Mutating a minibinder against a TetR/AcrR family regulator

The binder covers a largely helical surface of its target, a TetR/AcrR family transcriptional regulator from Bacillaceae. Leucines, phenylalanines and glycines make up much of this patch, with acidic and other polar side chains alongside. The 63-residue binder meets it with its second and third helices and the loop between them.

Target sequence: MSEKIDRRKQFTRMVLKEALMKLLKEKPISSVTVKELCEMANINRSTFYSHYIDAHDLLDKIGKELFDDMYATLNQYNYKKQDEVLQMSTKILEYVAERSEQCQILLSDNGDTSFKKRVIGIIQEFIMKKWMEEHQLGDDLSEYIPLLVVSGGVDTIESWLVNGKKESPQEMARLIHQFINFGLSGFRKK

Starting binder sequence: MLEEIKERLLKKAKEALENAKKGSPEYYSAKFLVYALEKQDYPEKVYEIIEKMLDRIEERIKQ

Folding the sequences together gives this model.
């Protein structure tokens, strides 16, 4: 396959994603049309449809690409044995900070719930699951505490982005880590 | 009523945040709970857990 064809396809996807992000700053995904996306990106409609089904499909692909990249980054990183949860949390927050405008839009009401669900999945796999391997909760609590930690963690990240990232990624990771270790300490089995 | 419980716990979390020493485990835990309570509703069992956390935070601040 020609390198020129691949680069034209990559350029098309790039300008369409940029156009969608700009539109989502102003209005919800349900109000975005393919027509206005194409006008903003200077791409004809037939070219758009060769890449995407509609605006919702473009949004989902953006969220999936961020998820896949974050997942790969977390799986490839060599964690030191001590404090893996803090290290994983720091990596998630550094990744989000590097892409803060995009993540803020995708987590907002103007996005849809699919990206938030993907971030929840990463926190469950890399943070909550790892923590629970090292600690045990009472049987009744194992159902409810992960809900608070994971969903509250996403809420905390969203608020941090909306408030202008006043804390560093490392300080935010410490916030989550201390909540998990101090806040949950009364609920662990001895 | 769950909305009344949420509002009471949010007020309690905000008071703990104000009273905790900045940078302490109490401060970070209270801040997390404020963010969580502001963004969504939870099942009643989770509110029970949050209240126990806040009681413990308040006791630690008094020490």
């Amino acid at each position: 396959m020609s390198e020129k064809i691949d680069r034209r396809k990559q350029f098309t996807r790039m300008v369409l994603k940029e156009a969608l992000m700009k539109l989502l700053k102003e209005k919800p995904i349900s109000s975005v049309t393919v027509k206005e996306l194409c006008e903003m990106a200077n791409i004809n409609r037939s070219t758009f449809y060769s890449h995407y089904i509609d605006a919702h499909d473009l949004l989902d692909k953006i969220g999936k690409e961020l998820f896949d990249d974050m997942y790969a980054t977390l799986n490839q990183y060599n964690y030191k044995k001590q404090d893996e949860v803090l290290q994983m949390s720091t990596k998630i927050l550094e990744y989000v900070a590097e892409r803060s405008e995009q993540c803020q839009i995708l987590l907002s009401d103007n996005g849809d719930t699919s990206f938030k669900k993907r971030v929840i999945g990463i926190i469950q796999e890399f943070i909550m699951k790892k923590w629970m391997e090292e600690h045990q909760l009472g049987d009744d609590l194992s159902e409810y505490i992960p809900l608070l930690v994971v969903s509250g963690g996403v809420d905390t990240i969203e608020s941090w982005l909306v408030n202008g990232k006043k804390e560093s990624p490392q300080e935010m990771a410490r916030l989550i880590h201390q909540f998990i270790n101090f806040g949950l300490s009364g609920f662990r089995k001895k | 009523m769950l909305e009344e419980i949420k509002e009471r716990l949010l007020k309690k979390a905000k008071e703990a945040l104000e009273n905790a020493k900045k940078g302490s485990p109490e401060y970070y835990s209270a801040k997390f709970l404020v963010y969580a309570l502001e963004k969504q509703d939870y099942p009643e069992k989770v509110y029970e857990i949050i209240e126990k956390m806040l009681d413990r935070i308040e006791e630690r601040i008094k020490q």

Structures and effects are computed rather than measured, with each effect drawn from a comparison of predicted interfaces. Every step mutates the incumbent, meaning the best binder so far.

Step 1. What does L33Y, in the second helix of the starting binder, do? Result: It is predicted to weaken binding greatly. Leu33 rests against the target's Phe179, whereas the variant cannot be placed reliably on the target. A larger ring with a polar tip may fit poorly in this nonpolar spot. The starting design remains the incumbent.

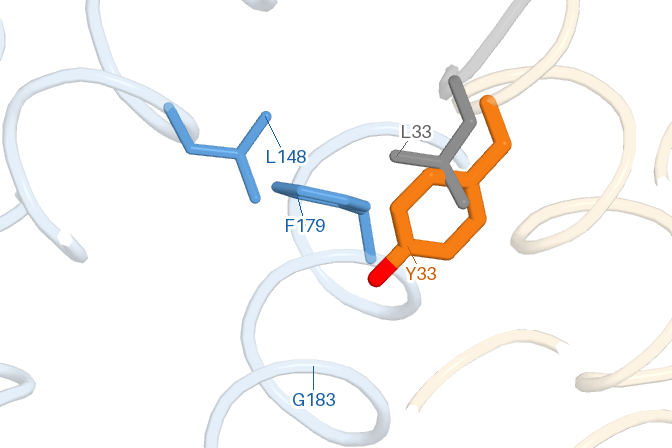
L33Y near target Leu148, Phe179 and Gly183, with the old side chain gray, the new one orange and the target's residues blue. Each close-up shows one of several predicted models, with close polar atoms joined by dashes; some don't hold up in repeat predictions, and the text doesn't count them.

Step 2. How does K31W, on the same helix, fare? Result: The variant is expected to be a much weaker binder and is dropped. Lys31 forms a salt bridge with target Glu167 and lies against target Leu175. Tryptophan cannot keep that charge pair, which may matter in this background, but without a dependable pose the cause stays uncertain.

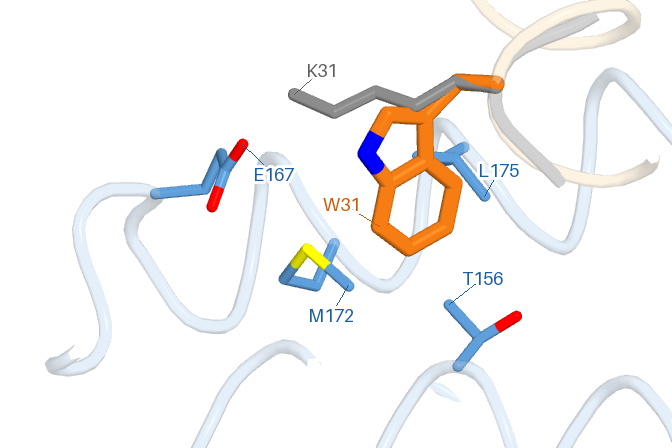
K31W, overlaid on the earlier pose, with target Glu167, Met172 and Leu175.

Step 3. What follows when F32Y adds a hydroxyl to a binder ring? Result: Binding is predicted to weaken, so Phe32 stays. Its ring lies over target Gly152 and Gly153, among Val149, Leu175 and Phe179. Tyr32 keeps much of this packing and hydrogen-bonds to the target backbone at Leu148, Val149 and Gly153. Those bonds perhaps fail to repay the cost of taking a hydroxyl out of water and fitting it against a helix.

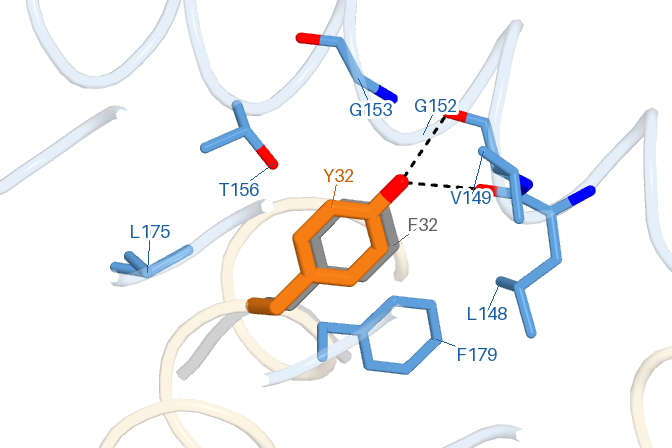
F32Y among target Leu148, Val149, Gly152, Gly153 and Phe179.

Step 4. What is the effect of shortening a loop side chain with Q40S? Result: The mutation is predicted to strengthen binding and joins the incumbent. Both Gln40 and Ser40 hydrogen-bond to target Asp155, while binder Val46 loses touch with target Leu148. The contacts show no obvious gain, though serine may make the bond with less flexibility to give up.

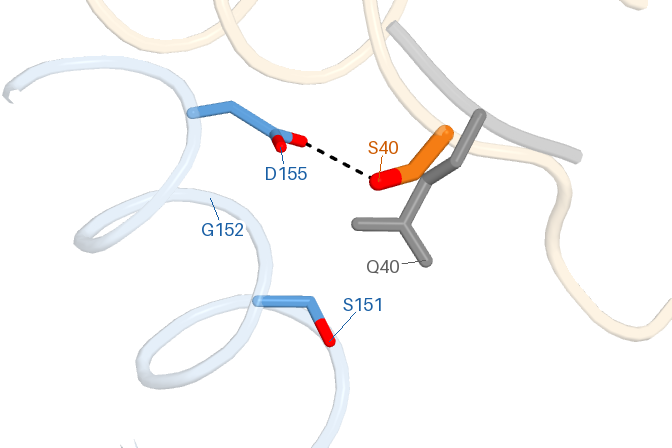
Q40S beside target Ser151, Gly152 and Asp155.

Step 5. How does the Ser40 incumbent respond to K14A/F32K? Result: A much weaker binder is expected, and neither mutation is kept. Lys14, in the first helix, has no consistent contact with the target, while Phe32 covers the target's glycines and their nonpolar neighbours. No trustworthy pose emerges. Burying a charge at position 32 is the likelier problem, although the pair does not separate the two effects.

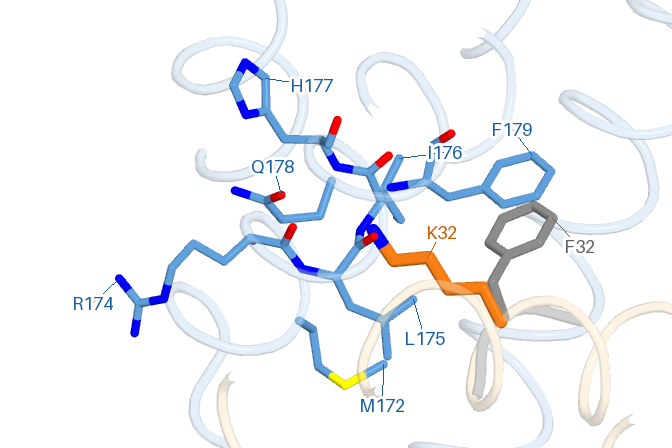
F32K, overlaid on the earlier pose, with target Leu175, Ile176 and Phe179.

Step 6. Does R56K, in the third helix, alter the prediction? Result: Predicted binding is essentially unchanged. Lysine, like arginine, hydrogen-bonds to target Ser185, and binder Met53 picks up a contact with target Gly183. Either long, positive side chain seems able to fill the role. The incumbent keeps Arg56.

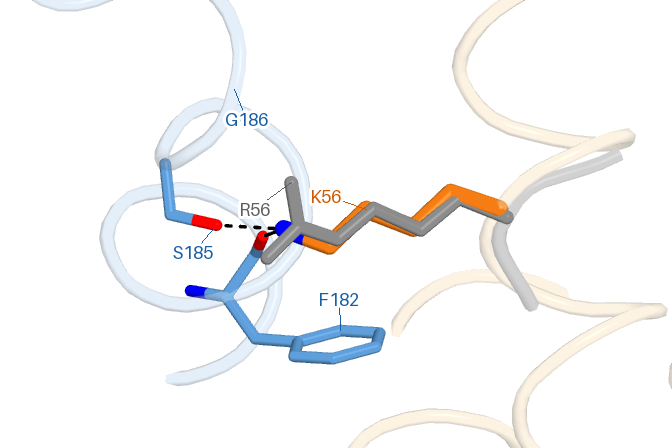
R56K with target Phe182, Ser185 and Gly186.

Step 7. What happens when K31W/M53I changes both interface helices? Result: The pair is predicted to strengthen binding, and both mutations are carried forward. Trp31 trades the salt bridge to target Glu167 for packing against that residue and still meets Leu175. Compared with methionine, Ile53 keeps target Phe179 and Phe187, gives up Leu148 and Leu184, and adds Gly183. Binder Ser29 now reaches target Phe179, and binder Val46 regains target Leu148. Since K31W alone fares badly in step 2, the compact, branched isoleucine may let the helices settle differently. However, M53I is not tested alone, and Ser40 is now present too.

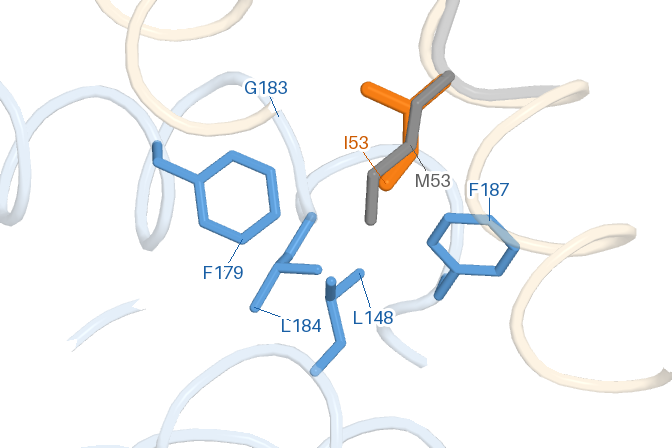
M53I among target Leu148, Phe179, Gly183, Leu184 and Phe187.

Step 8. Where does F32Y/K39Y/I53M lead? Result: This variant is expected to be a far weaker binder and is set aside. Tyr32 again bonds to the target backbone. Tyr39 leaves target Asp155, the lysine's partner, to hydrogen-bond with Ser159 and Asn163. Met53 exchanges target Gly183 for Leu148, which binder Val46 loses. Step 3 makes Tyr32 a suspect, but the blame cannot be apportioned. Extra hydrogen bonds evidently do not guarantee a better prediction.

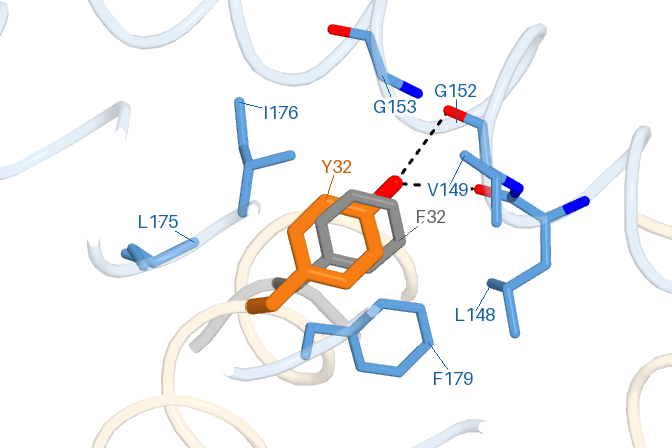
F32Y with target Leu148, Val149, Gly153, Ile176 and Phe179.

Step 9. What does K45V do in the third helix? Result: It is predicted to weaken binding sharply, so Lys45 stays. The lysine lies against target Tyr144, whereas Val45 meets target Met172 in a shifted pose. Binder Pro25, Tyr28 and Trp31 lose their contacts with target Gln178, Arg174 and Glu167, respectively. A long side chain against the tyrosine may help hold the binder in register, and valine is also less suited to a helix.

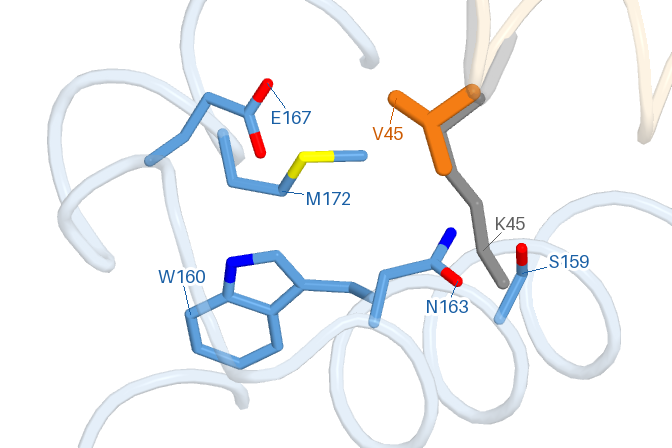
K45V, with the old binder overlaid on the new pose, near target Trp160, Glu167 and Met172.

Step 10. How does E26Y, next to a target phenylalanine, turn out? Result: The prediction is for much weaker binding, and Glu26 is retained. Tyrosine touches target Phe182 just as glutamate does, but binder Ser29 loses both Phe179 and Phe182 of the target. The bulky ring may prop this part of the second helix away from the surface.

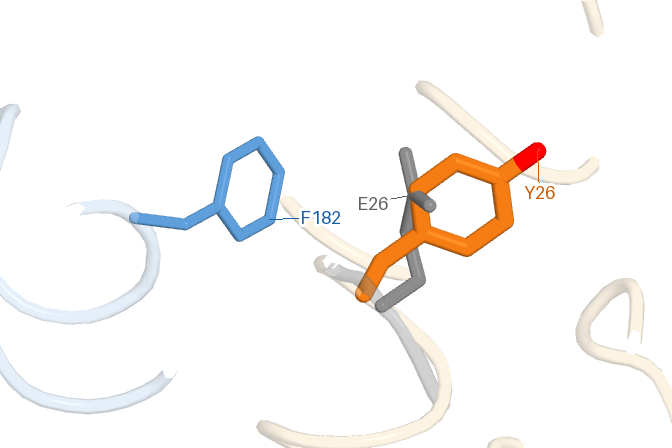
E26Y beside target Phe182.

Step 11. What comes of S29N/K39F? Result: The pair is predicted to weaken binding and is not adopted. Asn29 stays against target Phe179 and bonds to its backbone, but leaves Phe182. Phe39 still touches target Asp155, without lysine's complementary charge. Binder Trp31 gains target Met172, while binder Pro25, Glu26 and Val46 lose target Gln178, Phe182 and Leu148, respectively. These scattered losses may outweigh the gains, and either mutation could be responsible.

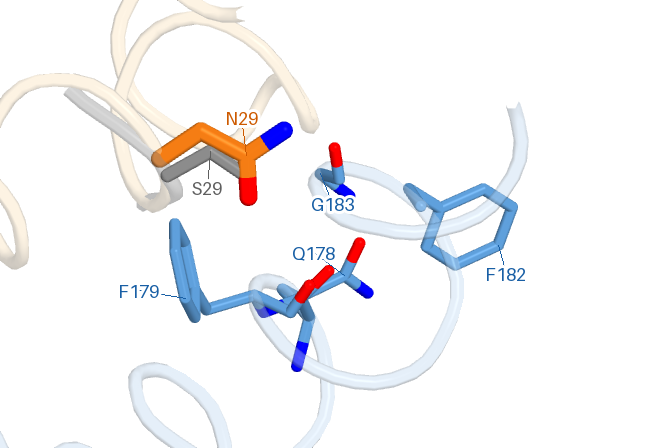
S29N near target Gln178, Phe179 and Phe182.

Step 12. What if S29M/P43M introduces two methionines? Result: A far weaker binder is expected, so the incumbent stands. Ser29 sits against target Phe179 and Phe182, and the loop's Pro43 against target Leu147. The variant has no reliable placement to inspect. Crowding at position 29 and a loop loosened by losing proline are both plausible.

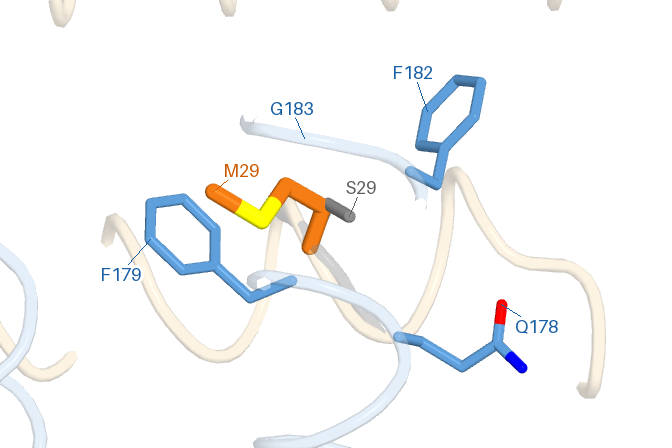
S29M, overlaid on the earlier pose, with target Phe179 and Phe182.

Step 13. How does R56K behave now that Trp31 and Ile53 are present? Result: The variant is expected to bind about as well as the incumbent, which is kept. Arginine and lysine each lean on target Phe182 and hydrogen-bond to its backbone and to Ser185. As in step 6, arginine's particular head group appears dispensable.

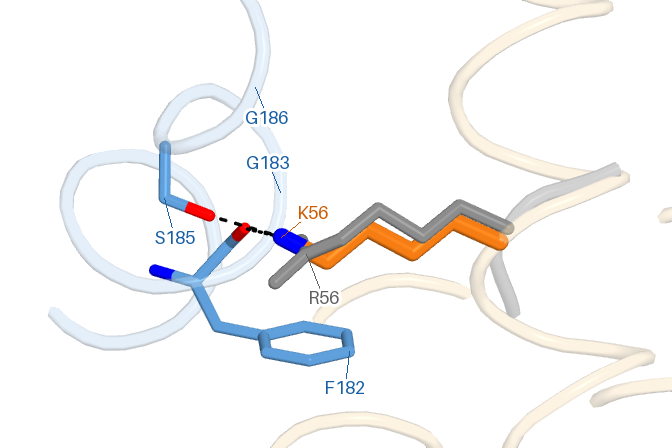
R56K beside target Phe182, Gly183 and Ser185.

Step 14. What does P25K/E26F/F32I do in the second helix? Result: Together the mutations are predicted to weaken binding severely, and all are discarded. In the incumbent, Pro25 touches target Gln178 and Phe182, Glu26 also meets Phe182, and Phe32 covers the target's glycines. The variant finds no convincing pose. Isoleucine may be a poor substitute for a flat ring, and Phe26 recalls the bulk added in step 10, but no single cause is isolated.

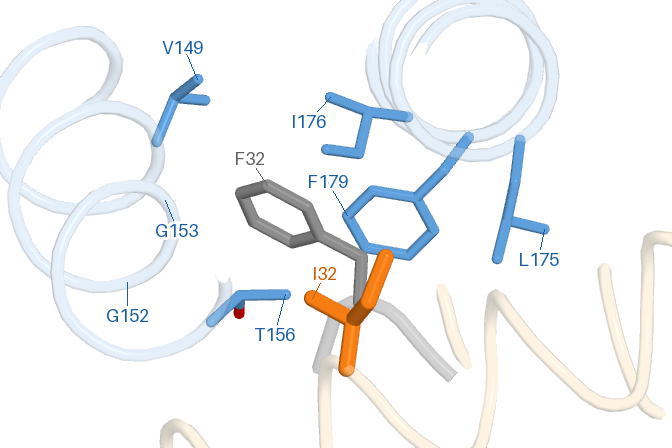
F32I among target Val149, Gly152, Gly153, Leu175 and Phe179.

Step 15. And what does K52R/R56F/R60E do in the third helix? Result: This variant is expected to be a stronger binder and becomes the incumbent. Arg52 keeps the contact with target Phe187, and Glu60 the one with target Phe182. Phe56 stays against Phe182 but gives up the hydrogen bonds to that residue's backbone and to target Ser185. Binder Ser29 loses its Phe182 contact. Pairing two aromatic rings may be worth more than the lost bonds, though the altered charges could also contribute, so the credit belongs to the set.

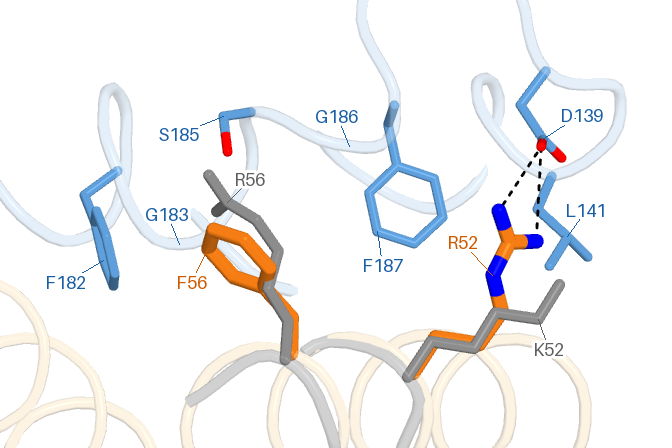
R56F and K52R with target Phe182, Ser185 and Phe187.

Step 16. What is the effect of trimming a side chain with I57V? Result: Predicted binding stays about level, and Ile57 is kept. Either residue only grazes target Phe182, which may be why the missing carbon matters little. Elsewhere, binder Tyr42 gains a hydrogen bond to target Asp155, and binder Ser29 loses target Phe179.

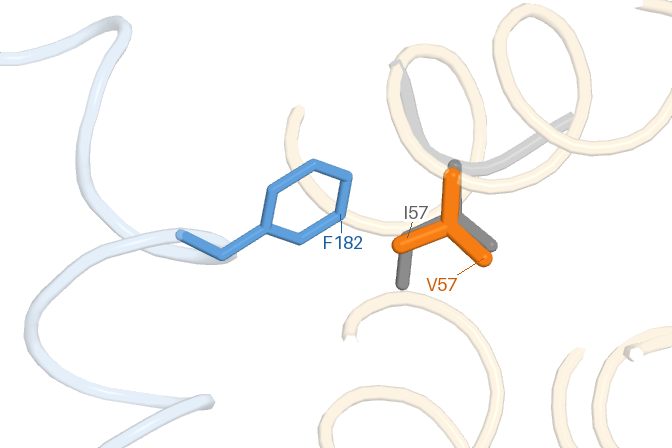
I57V near target Phe182.

The best design overall is the incumbent from step 15, carrying W, S, R, I, F and E at their positions through K31W/Q40S/K52R/M53I/R56F/R60E. It is expected to be a much stronger binder than the starting design, and its interface is predicted with confidence.

Final binder sequence: MLEEIKERLLKKAKEALENAKKGSPEYYSAWFLVYALEKSDYPEKVYEIIERILDFIEEEIKQ

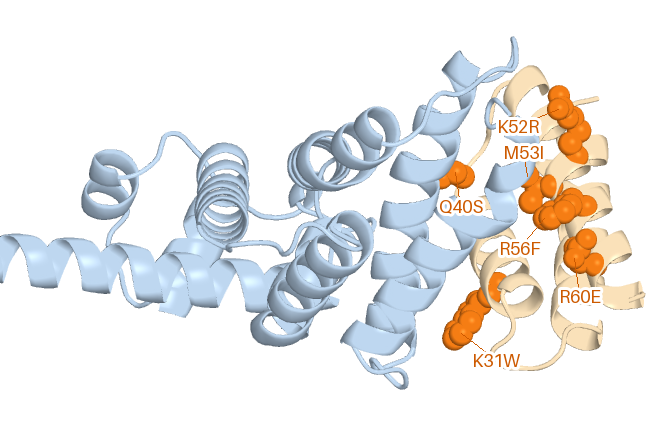
The whole final complex, with the target pale blue, the binder pale orange and the side chains that differ from the start as orange spheres.

Against this target, the predictions favor a closely fitted nonpolar centre: binder Phe32 over target Gly152 and Gly153, Leu33 against target Phe179, and Ile53 against target Phe179 and Phe187. Ile53 and Trp31 are supported only as a pair, and Phe56, on target Phe182, only alongside Arg52 and Glu60. Around that centre, they favor a short hydrogen-bonding side chain at binder position 40 for target Asp155, and the long Lys45 on target Tyr144.

The predictions disfavor tyrosine at binder positions 26, 32 and 33, and valine at 45. Larger residues at 29, aromatics at 39, and lysine or isoleucine at 32 also look unpromising, though that evidence comes only from combined mutations. Overall, they favor preserving the packing of both helices over adding hydrogen bonds.